Mutating an antibody Fv against a Caulobacteraceae DUF4160 protein

The starting design is an antibody Fv that sits across a helix and neighbouring loops of its target, a DUF4160 domain-containing protein from Caulobacteraceae.

Target: MPTIAFFYGIAIRMYFNDHAPAHVHAYHGGLEARFDIATGKMIDGRLGRKQRKIVENWILMYGRELNAAWTAVRNDETPERIPGPDTDHDI

Starting design: VH: EVQLVESGGGLVQPGGSLRLSCAASGFNFLFFIMNWVRQAPGKGLEWVGQISSLVDPSTTHYAESVKGRFTISRDDSKNSLYLQMNSLKTEDTAVYYCARQVRYPKSIDYWGQGTTVTVSS VL: DIVMTQTPLSLSVTPGQPASISCKSSQSLLDSDGKNLLNWVLQKPGQSPQRLIYEASNRSSGVPDRFSGSGSGTDFTLKISRVEAEDVGVYYCMQLYSLPTFGQGTKLEIK

Backbone model:
């Protein structure tokens, strides 16, 4: 189960051979929720209100990279790590 | 492309008020701590204050020289940062810059063009 | 507040010669991750400030390799191995260990 991003105590993970639609799992403070990659919306589970808003906005920033990561895990390949929402992309 | 554009500068009398704006584009504004920095004519850079982002507790911090007179706010729906300046003094005369603070790596990575505030009788 | 002290405040350099600017902080800028939270900022004549160096030693994108930053804790140095005409301006160190503070600036001029 690769962790593809970590920011603000939130771990973002994908599972190999997981079911469609394309999604990520977010973990924070013992809570877990699944988020749709295409819409950025929570599918099920629970997170704190602030953490949910962070994840929803982060997904919308990185839709292309998240789809690439989903394709990689579907092909049993290690996905690339994705930056947090306030990372300097100039580096 | 990240852009920050300040506006609202001008000439104002001592004791007056002025509101500066900073329009942000090319990045997801709500995730970034935003700073105001000023530069008096012929002088160096002086930090004025900052406002936290969505991911931190919503707080503002100010340099002692402006505390109680200046208020920083933001409107994430408009990608805009504001500086309300009250009880202005001649020593507040400066070019005012907005600046984006990035967390990873921690730095101030982008600056606006600046807007000039002149406080004189 | 963390006080940042730059020396010298002014430099006049012949083109092609090296330059060195010192920045000292009133307390350590080393964070819990082992990173020195010190930026170098350049303001060229008539321009807005721009980030030059972050984390004491890392050049921003587009900054020539003749610029180098070094130091740790409280003592930091910016070096220009061979000064060129486009390097003129005022150089500031700035700490981000706490709420930002700047050094006084070092004005670099060409002889």
């Amino acid at each position: 189960m690769p962790t593809i991003a970590f920011f603000y105590g939130i771990a973002i993970r994908m599972y190999f051979n997981d079911h469609a639609p394309a999604h990520v799992h977010a973990y924070h403070g013992g809570l877990e929720a699944r988020f749709d990659i295409a819409t950025g919306k929570m599918i099920d589970g629970r997170l704190g209100r602030k953490q949910r808003k962070i994840v929803e906005n982060w997904i919308l920033m990185y839709g292309r990279e998240l789809n690439a990561a989903w394709t990689a895990v579907r092909n049993d390949e290690t996905p690339e790590r994705i930056p947090g929402p306030d990372t300097d992309h100039d580096i | 492309e990240v852009q920050l554009v300040e506006s609202g500068g001008g000439l104002v009398q001592p004791g007056g008020s002025l509101r500066l704006s900073c329009a942000a584009s090319g990045f997801n504004f709500l995730f970034f701590i935003m700073n105001w920095v000023r530069q008096a004519p012929g002088k160096g850079l002086e930090w004025v204050g900052q406002i936290s982002s969505l991911v931190d507790p919503s707080t503002t911090h100010y340099a002692e020289s402006v505390k109680g007179r200046f208020t920083i706010s933001r409107d994430d729906s408009k990608n805009s940062l504001y500086l309300q300046m009250n009880s202005l003094k001649t020593e507040d005369t400066a070019v005012y810059y907005c600046a984006r603070q990035v967390r990873y790596p921690k730095s101030i990575d982008y600056w606006g063009q600046g807007t000039t505030v002149t406080v004189s009788s | 507040d963390i006080v940042m002290t730059q020396t010298p405040l002014s430099l006049s350099v012949t083109p092609g010669q090296p330059a060195s600017i010192s920045c000292k902080s009133s307390q350590s800028l080393l964070d819990s991750d082992g990173k020195n939270l010190l930026n170098w900022v350049l303001q060229k004549p008539g321009q807005s400030p721009q980030r030059l160096i972050y984390e004491a030693s890392n050049r921003s994108s587009g900054v020539p390799d003749r610029f180098s930053g070094s130091g740790s804790g409280t003592d930091f140095t910016l070096k220009i191995s061979r000064v060129e005409a486009e390097d003129v301006g005022v150089y500031y160190c700035m700490q981000l260990y706490s709420l930002p503070t700047f050094g006084q600036g070092t004005k670099l001029e060409i002889k």

All structures and binding outcomes here are computed predictions, with nothing measured experimentally. Binder residues carry H: (heavy) or L: (light), target residues have no prefix, and numbering is sequential along each chain.

CDR-H1 and CDR-H2 cover the helix running from Lys50 to Met61. CDR-H3 and the light chain meet an acidic loop containing Asp86, Asp88 and Asp90. Each mutant is compared with the reference, meaning the best design so far.

1. L:Ser61→Lys is predicted to be neutral. Both side chains rest against Asp90, and the lysine forms no salt bridge despite its complementary charge.

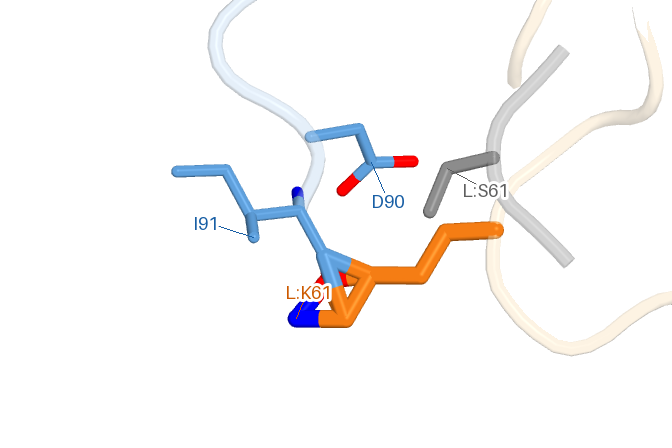
L:Ser61→Lys near Asp90 and Ile91, with the old side chain gray, the new one orange and target residues blue. In every panel, a dashed line is a polar contact in that particular model; the text follows the consensus of the predictions, so the two can differ.

2. H:Phe31→Tyr/H:Leu54→Arg/H:Arg103→Gly/H:Asp109→Thr is predicted to bind more weakly. It cannot be placed reliably, so its contacts are unknown. Glycine cannot replace the arginine's salt bridge to Asp86 or hydrogen bond to Tyr8, but any of the four mutations could contribute.

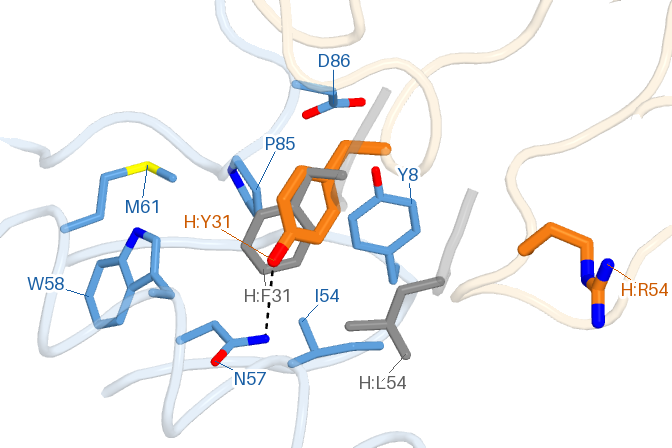
H:Phe31→Tyr/H:Leu54→Arg with Ile54, Asn57, Met61 and Pro85.

3. For H:Val102→Asn, the predicted effect is negative. Valine lies against Thr87 and Asp88, and a polar amide may fit there less well, although the mutant's position is uncertain.

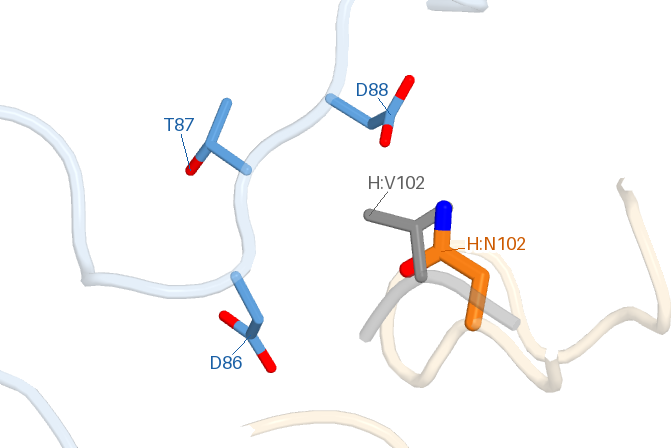
H:Val102→Asn beside Asp86, Thr87 and Asp88.

4. H:Phe32→Ser/H:Val55→Leu/H:Pro57→Trp/H:Arg103→Ile is predicted to be deleterious. Two side chains touching Asp86 are replaced, including its salt-bridge partner. That is a plausible cost, but there is no dependable structure to check.

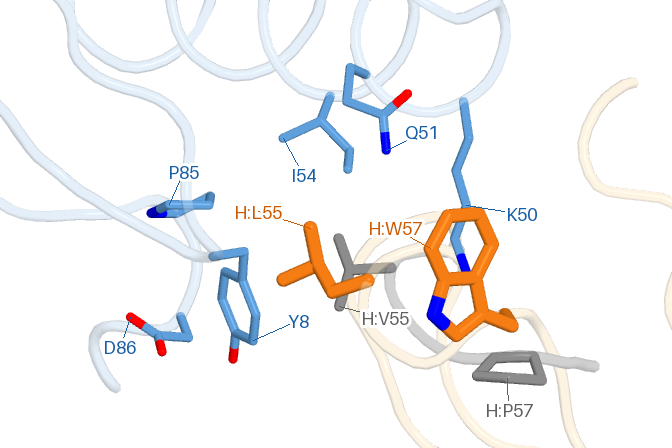
H:Val55→Leu/H:Pro57→Trp with Tyr8, Lys50 and Ile54.

5. H:Tyr104→Asp is predicted to bind more weakly. The tyrosine hydrogen-bonds to Asp88 backbone to backbone. The new contacts are unresolved, but another carboxylate beside this acidic loop is probably repelled.

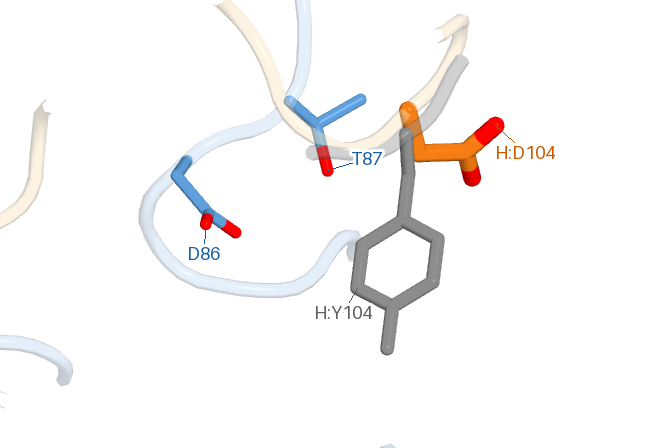
H:Tyr104→Asp beside Asp86 and Thr87.

6. H:Phe32→Tyr/H:Val55→Met/H:Pro105→Val/L:Ser61→Lys has a negative predicted effect. The light-chain mutation is neutral alone, so suspicion falls on the others, whose original residues touch Asp86, Tyr8 and Ile91 respectively. No trustworthy complex emerges to narrow it down.

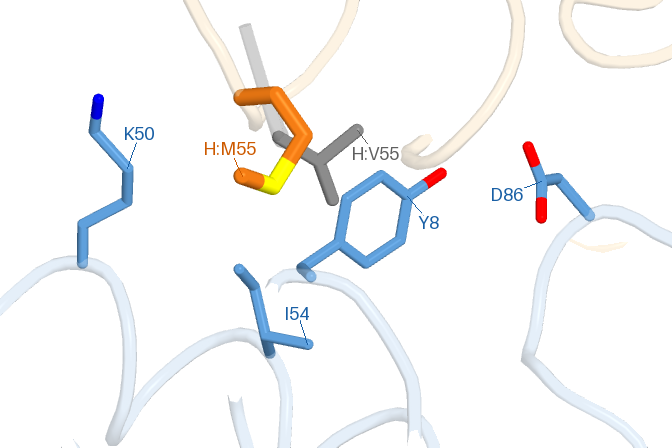
H:Val55→Met with Tyr8, Lys50 and Ile54.

7. H:Arg103→Leu is predicted to be deleterious. Its placement is unclear, but leucine can make neither the Asp86 salt bridge nor a side-chain hydrogen bond to Tyr8, which probably accounts for the loss.

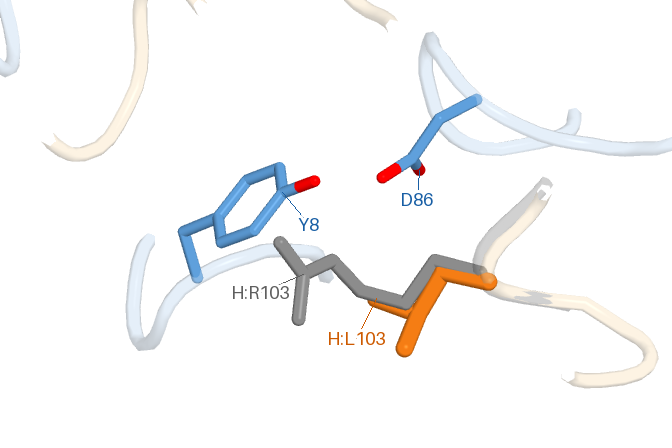
H:Arg103→Leu next to Tyr8 and Asp86.

8. H:Asp109→Asn is predicted to bind more tightly and becomes the reference. The aspartate holds a negative charge close to Asp88, whereas the similarly sized, neutral amide hydrogen-bonds to it. Trading repulsion for a bond apparently outweighs losing the contact between L:Ser61 and Asp90.

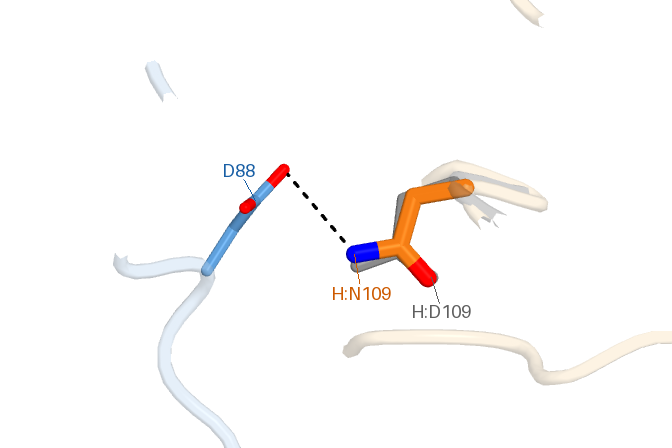
H:Asp109→Asn next to Asp88.

9. H:Val55→Glu is predicted to be neutral and is not kept. Valine touches Tyr8 and has a backbone hydrogen bond to Lys50, while glutamate makes no lasting contact. H:Leu54 shifts its packing from Lys53 to Tyr8 and H:Leu30 picks up Lys53, which may compensate.

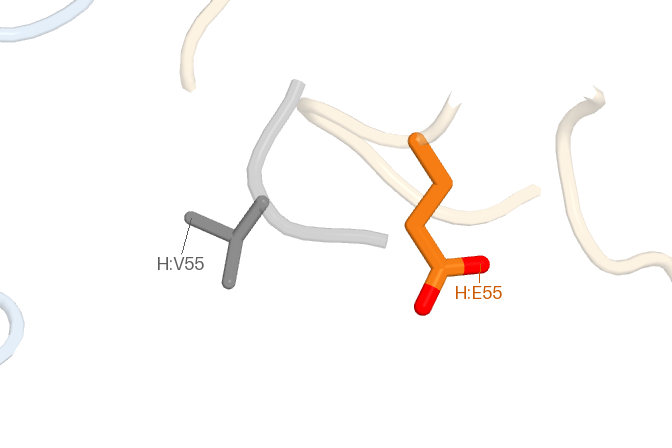
H:Val55→Glu, with the old binder laid onto the new pose and no target residue close enough to draw.

10. H:Tyr104→Val is predicted to be beneficial and is carried forward. Of the reference's backbone hydrogen bonds to Asp86 and Asp88, valine retains the second and adds packing against Thr87. A β-branched residue favors an extended backbone, which may suit this strand-like pairing, and it lacks the charge of the aspartate tried earlier.

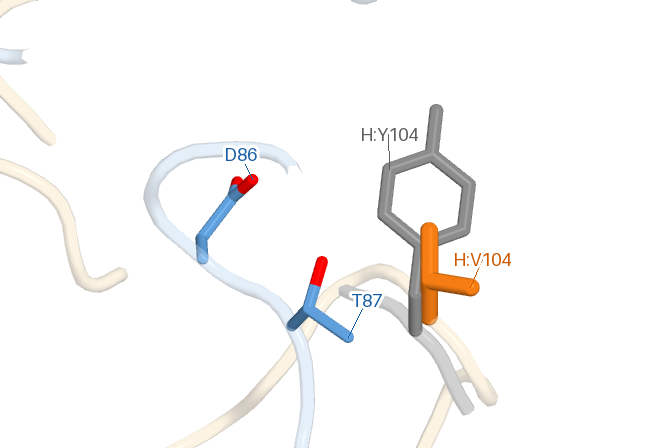
H:Tyr104→Val beside Asp86 and Thr87.

11. H:Val55→Phe is predicted to bind much more weakly. Both residues touch Tyr8 and Ile54 and keep the backbone bond to Lys50, so the contacts do not explain the drop. The ring may simply be too bulky.

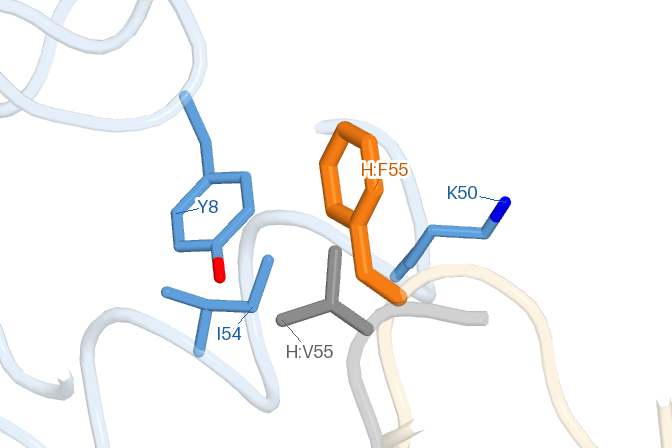
H:Val55→Phe among Tyr8, Lys50 and Ile54.

12. For H:Asn28→Leu/H:Val55→Phe/H:Pro105→Trp/H:Ser107→Asn, the predicted effect is strongly negative. The binding geometry is uncertain. H:Val55→Phe is costly alone and could suffice, so little can be concluded about the rest, including the replacement of the proline lying against Asp88 and Ile91.

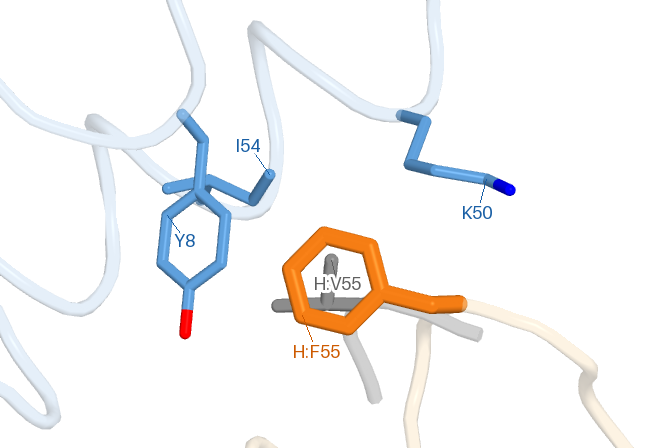
H:Val55→Phe in the combined mutant, with Tyr8, Lys50 and Ile54.

13. H:Phe32→Lys/H:Leu54→Phe/H:Pro57→Asp/H:Ser58→Tyr is predicted to bind much more tightly, and all four mutations enter the reference. H:Lys32 keeps the packing against Asp86 and adds a salt bridge, while H:Arg103 gives up its own bridge and its hydrogen bond to Tyr8. H:Phe54 spreads over Lys50, Lys53 and Ile54, where leucine reaches only Ile54. Neither H:Pro57 nor H:Ser58 has a stable contact, but H:Asp57 forms a salt bridge with Lys50 and H:Tyr58 just grazes Lys53. Matched charges and broader packing probably both help, though no mutation is tested alone.

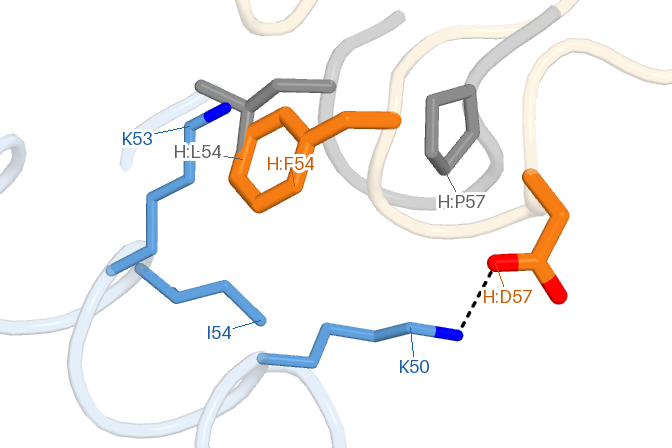
H:Leu54→Phe/H:Pro57→Asp with Lys50, Lys53 and Ile54.

14. H:Leu30→Asp/H:Phe31→Leu/H:Ser107→Asn/L:Tyr54→Ile is predicted to be strongly deleterious. H:Asp30 only brushes Lys53 and Asn57, which the leucine covers, and H:Leu31 loses Ile54 and Met61. L:Ile54 still meets Ile91 and H:Asn107 gains a hydrogen bond to Asp88, but the thinner packing on the helix seems to dominate.

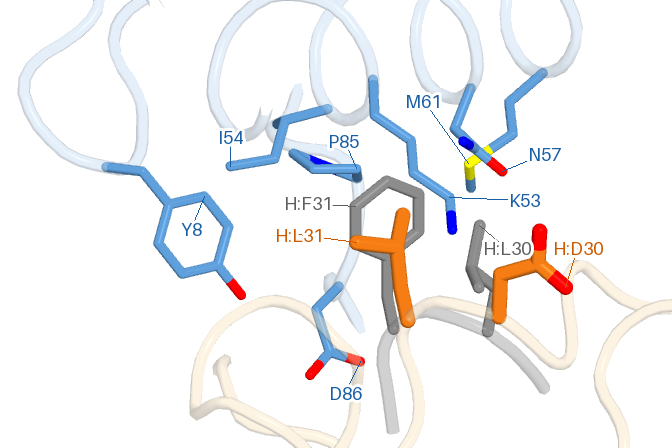
H:Leu30→Asp/H:Phe31→Leu with Lys53, Ile54, Asn57 and Met61.

15. H:Phe31→Leu alone is predicted to bind much more weakly. Phenylalanine spans Ile54, Asn57, Met61 and Pro85, linking helix and loop, whereas leucine retains only Pro85. The ring's reach appears essential here, and its loss could explain much of the previous result.

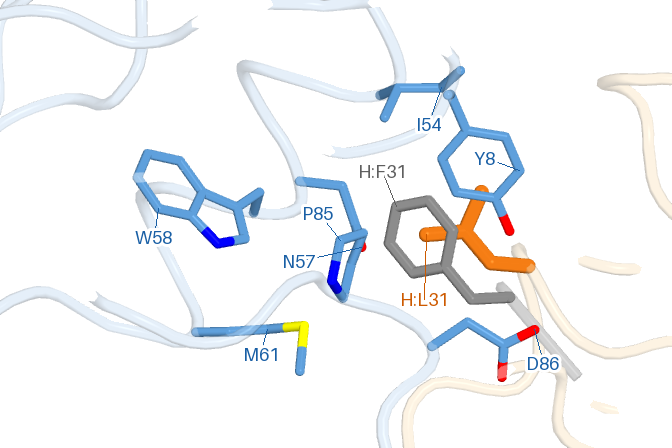
H:Phe31→Leu among Ile54, Asn57, Met61 and Pro85.

16. H:Leu30→Asn/H:Ser52→Arg/H:Val102→Glu/H:Arg103→Leu has a strongly negative predicted effect. H:Asn30 exchanges helix packing for a hydrogen bond to Asn57, and H:Arg52, like the serine, finds no stable partner. H:Glu102 loses packing on Asp86 and Thr87 and brings a like charge near Asp86, while H:Leu103 loses the backbone-to-backbone bond there. Disruption around Asp86 is a likely cause, though the blame cannot be apportioned.

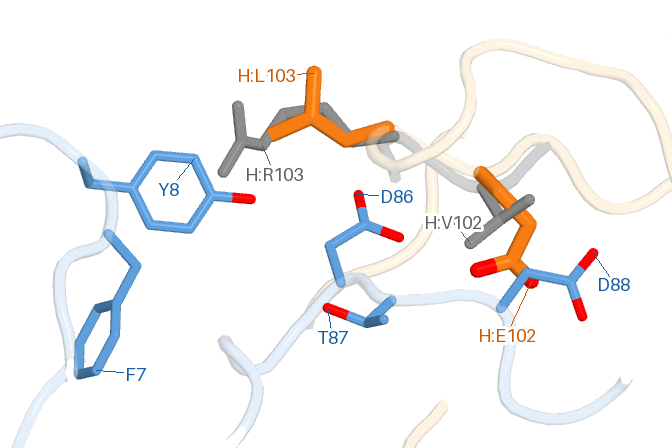
H:Val102→Glu/H:Arg103→Leu with Tyr8, Asp86, Thr87 and Asp88.

17. H:Phe31→Met is predicted to be deleterious. Methionine keeps Ile54, Asn57 and Pro85 and adds Tyr8, but misses Met61. The penalty is smaller than leucine's, consistent with a longer, flexible chain partly standing in for the ring.

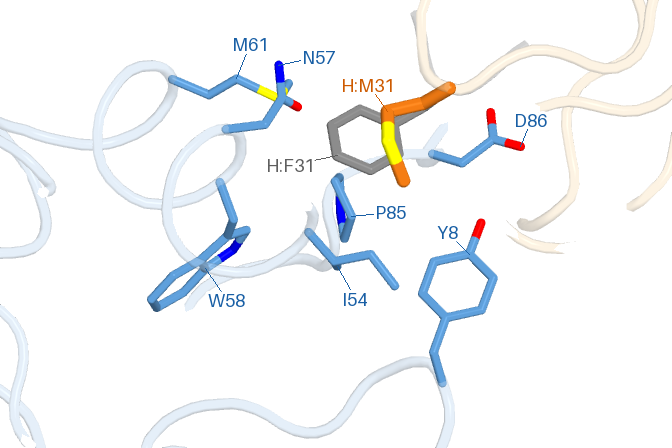
H:Phe31→Met among Tyr8, Ile54, Asn57, Met61 and Pro85.

18. H:Phe54→Ala/H:Val55→Lys/H:Val102→Gly/H:Arg103→Lys is predicted to bind much more weakly. The complex is too uncertain to read. Alanine and glycine presumably remove packing from helix and loop together, and H:Lys55 may put a positive charge near Lys50.

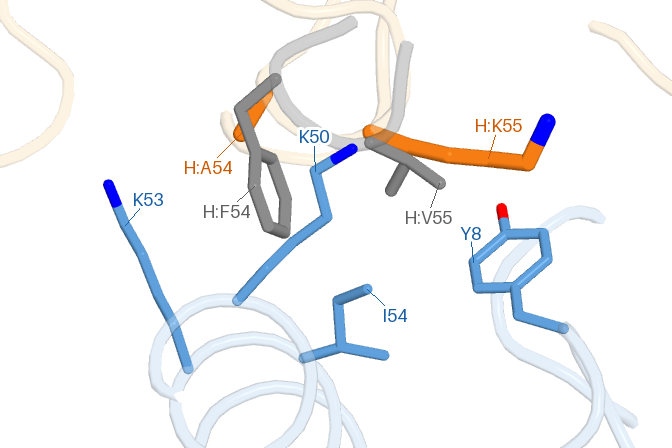
H:Phe54→Ala/H:Val55→Lys with Tyr8, Lys50, Lys53 and Ile54.

The best design overall is mutant 13, predicted to bind much more tightly than the start through a confidently modelled interface. It carries H:Phe32→Lys/H:Leu54→Phe/H:Pro57→Asp/H:Ser58→Tyr/H:Tyr104→Val/H:Asp109→Asn.

Final design: VH: EVQLVESGGGLVQPGGSLRLSCAASGFNFLFKIMNWVRQAPGKGLEWVGQISSFVDDYTTHYAESVKGRFTISRDDSKNSLYLQMNSLKTEDTAVYYCARQVRVPKSINYWGQGTTVTVSS VL: DIVMTQTPLSLSVTPGQPASISCKSSQSLLDSDGKNLLNWVLQKPGQSPQRLIYEASNRSSGVPDRFSGSGSGTDFTLKISRVEAEDVGVYYCMQLYSLPTFGQGTKLEIK

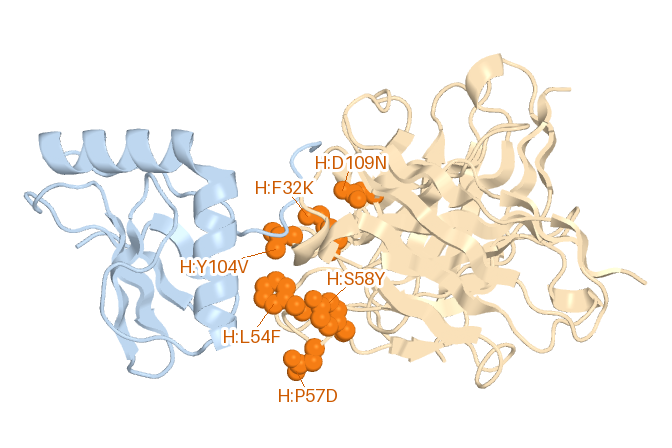
The final complex, with the target pale blue, the binder pale orange and side chains that differ from the start as orange spheres.

On the helix, the predictions favor broad aromatic packing. The clearest case is H:Phe31, which neither leucine nor methionine replaces. H:Phe54 over Lys50, Lys53 and Ile54, and an acidic H:Asp57 facing Lys50, are supported as part of a group. Compact H:Val55 can give way to glutamate, but phenylalanine there is best avoided.

Along the acidic loop, they favor positive or neutral partners: H:Lys32 and H:Arg103 at Asp86, and L:Arg51 and the amide of H:Asn109 at Asp88. Small, nonpolar H:Val102 and H:Val104 flank the backbone pairing at H:Arg103, while H:Tyr110 meets Asp90, and H:Pro105 and L:Tyr54 cover Ile91. The things to avoid on this side are removing H:Arg103 and placing carboxylates at heavy-chain positions 102, 104 or 109.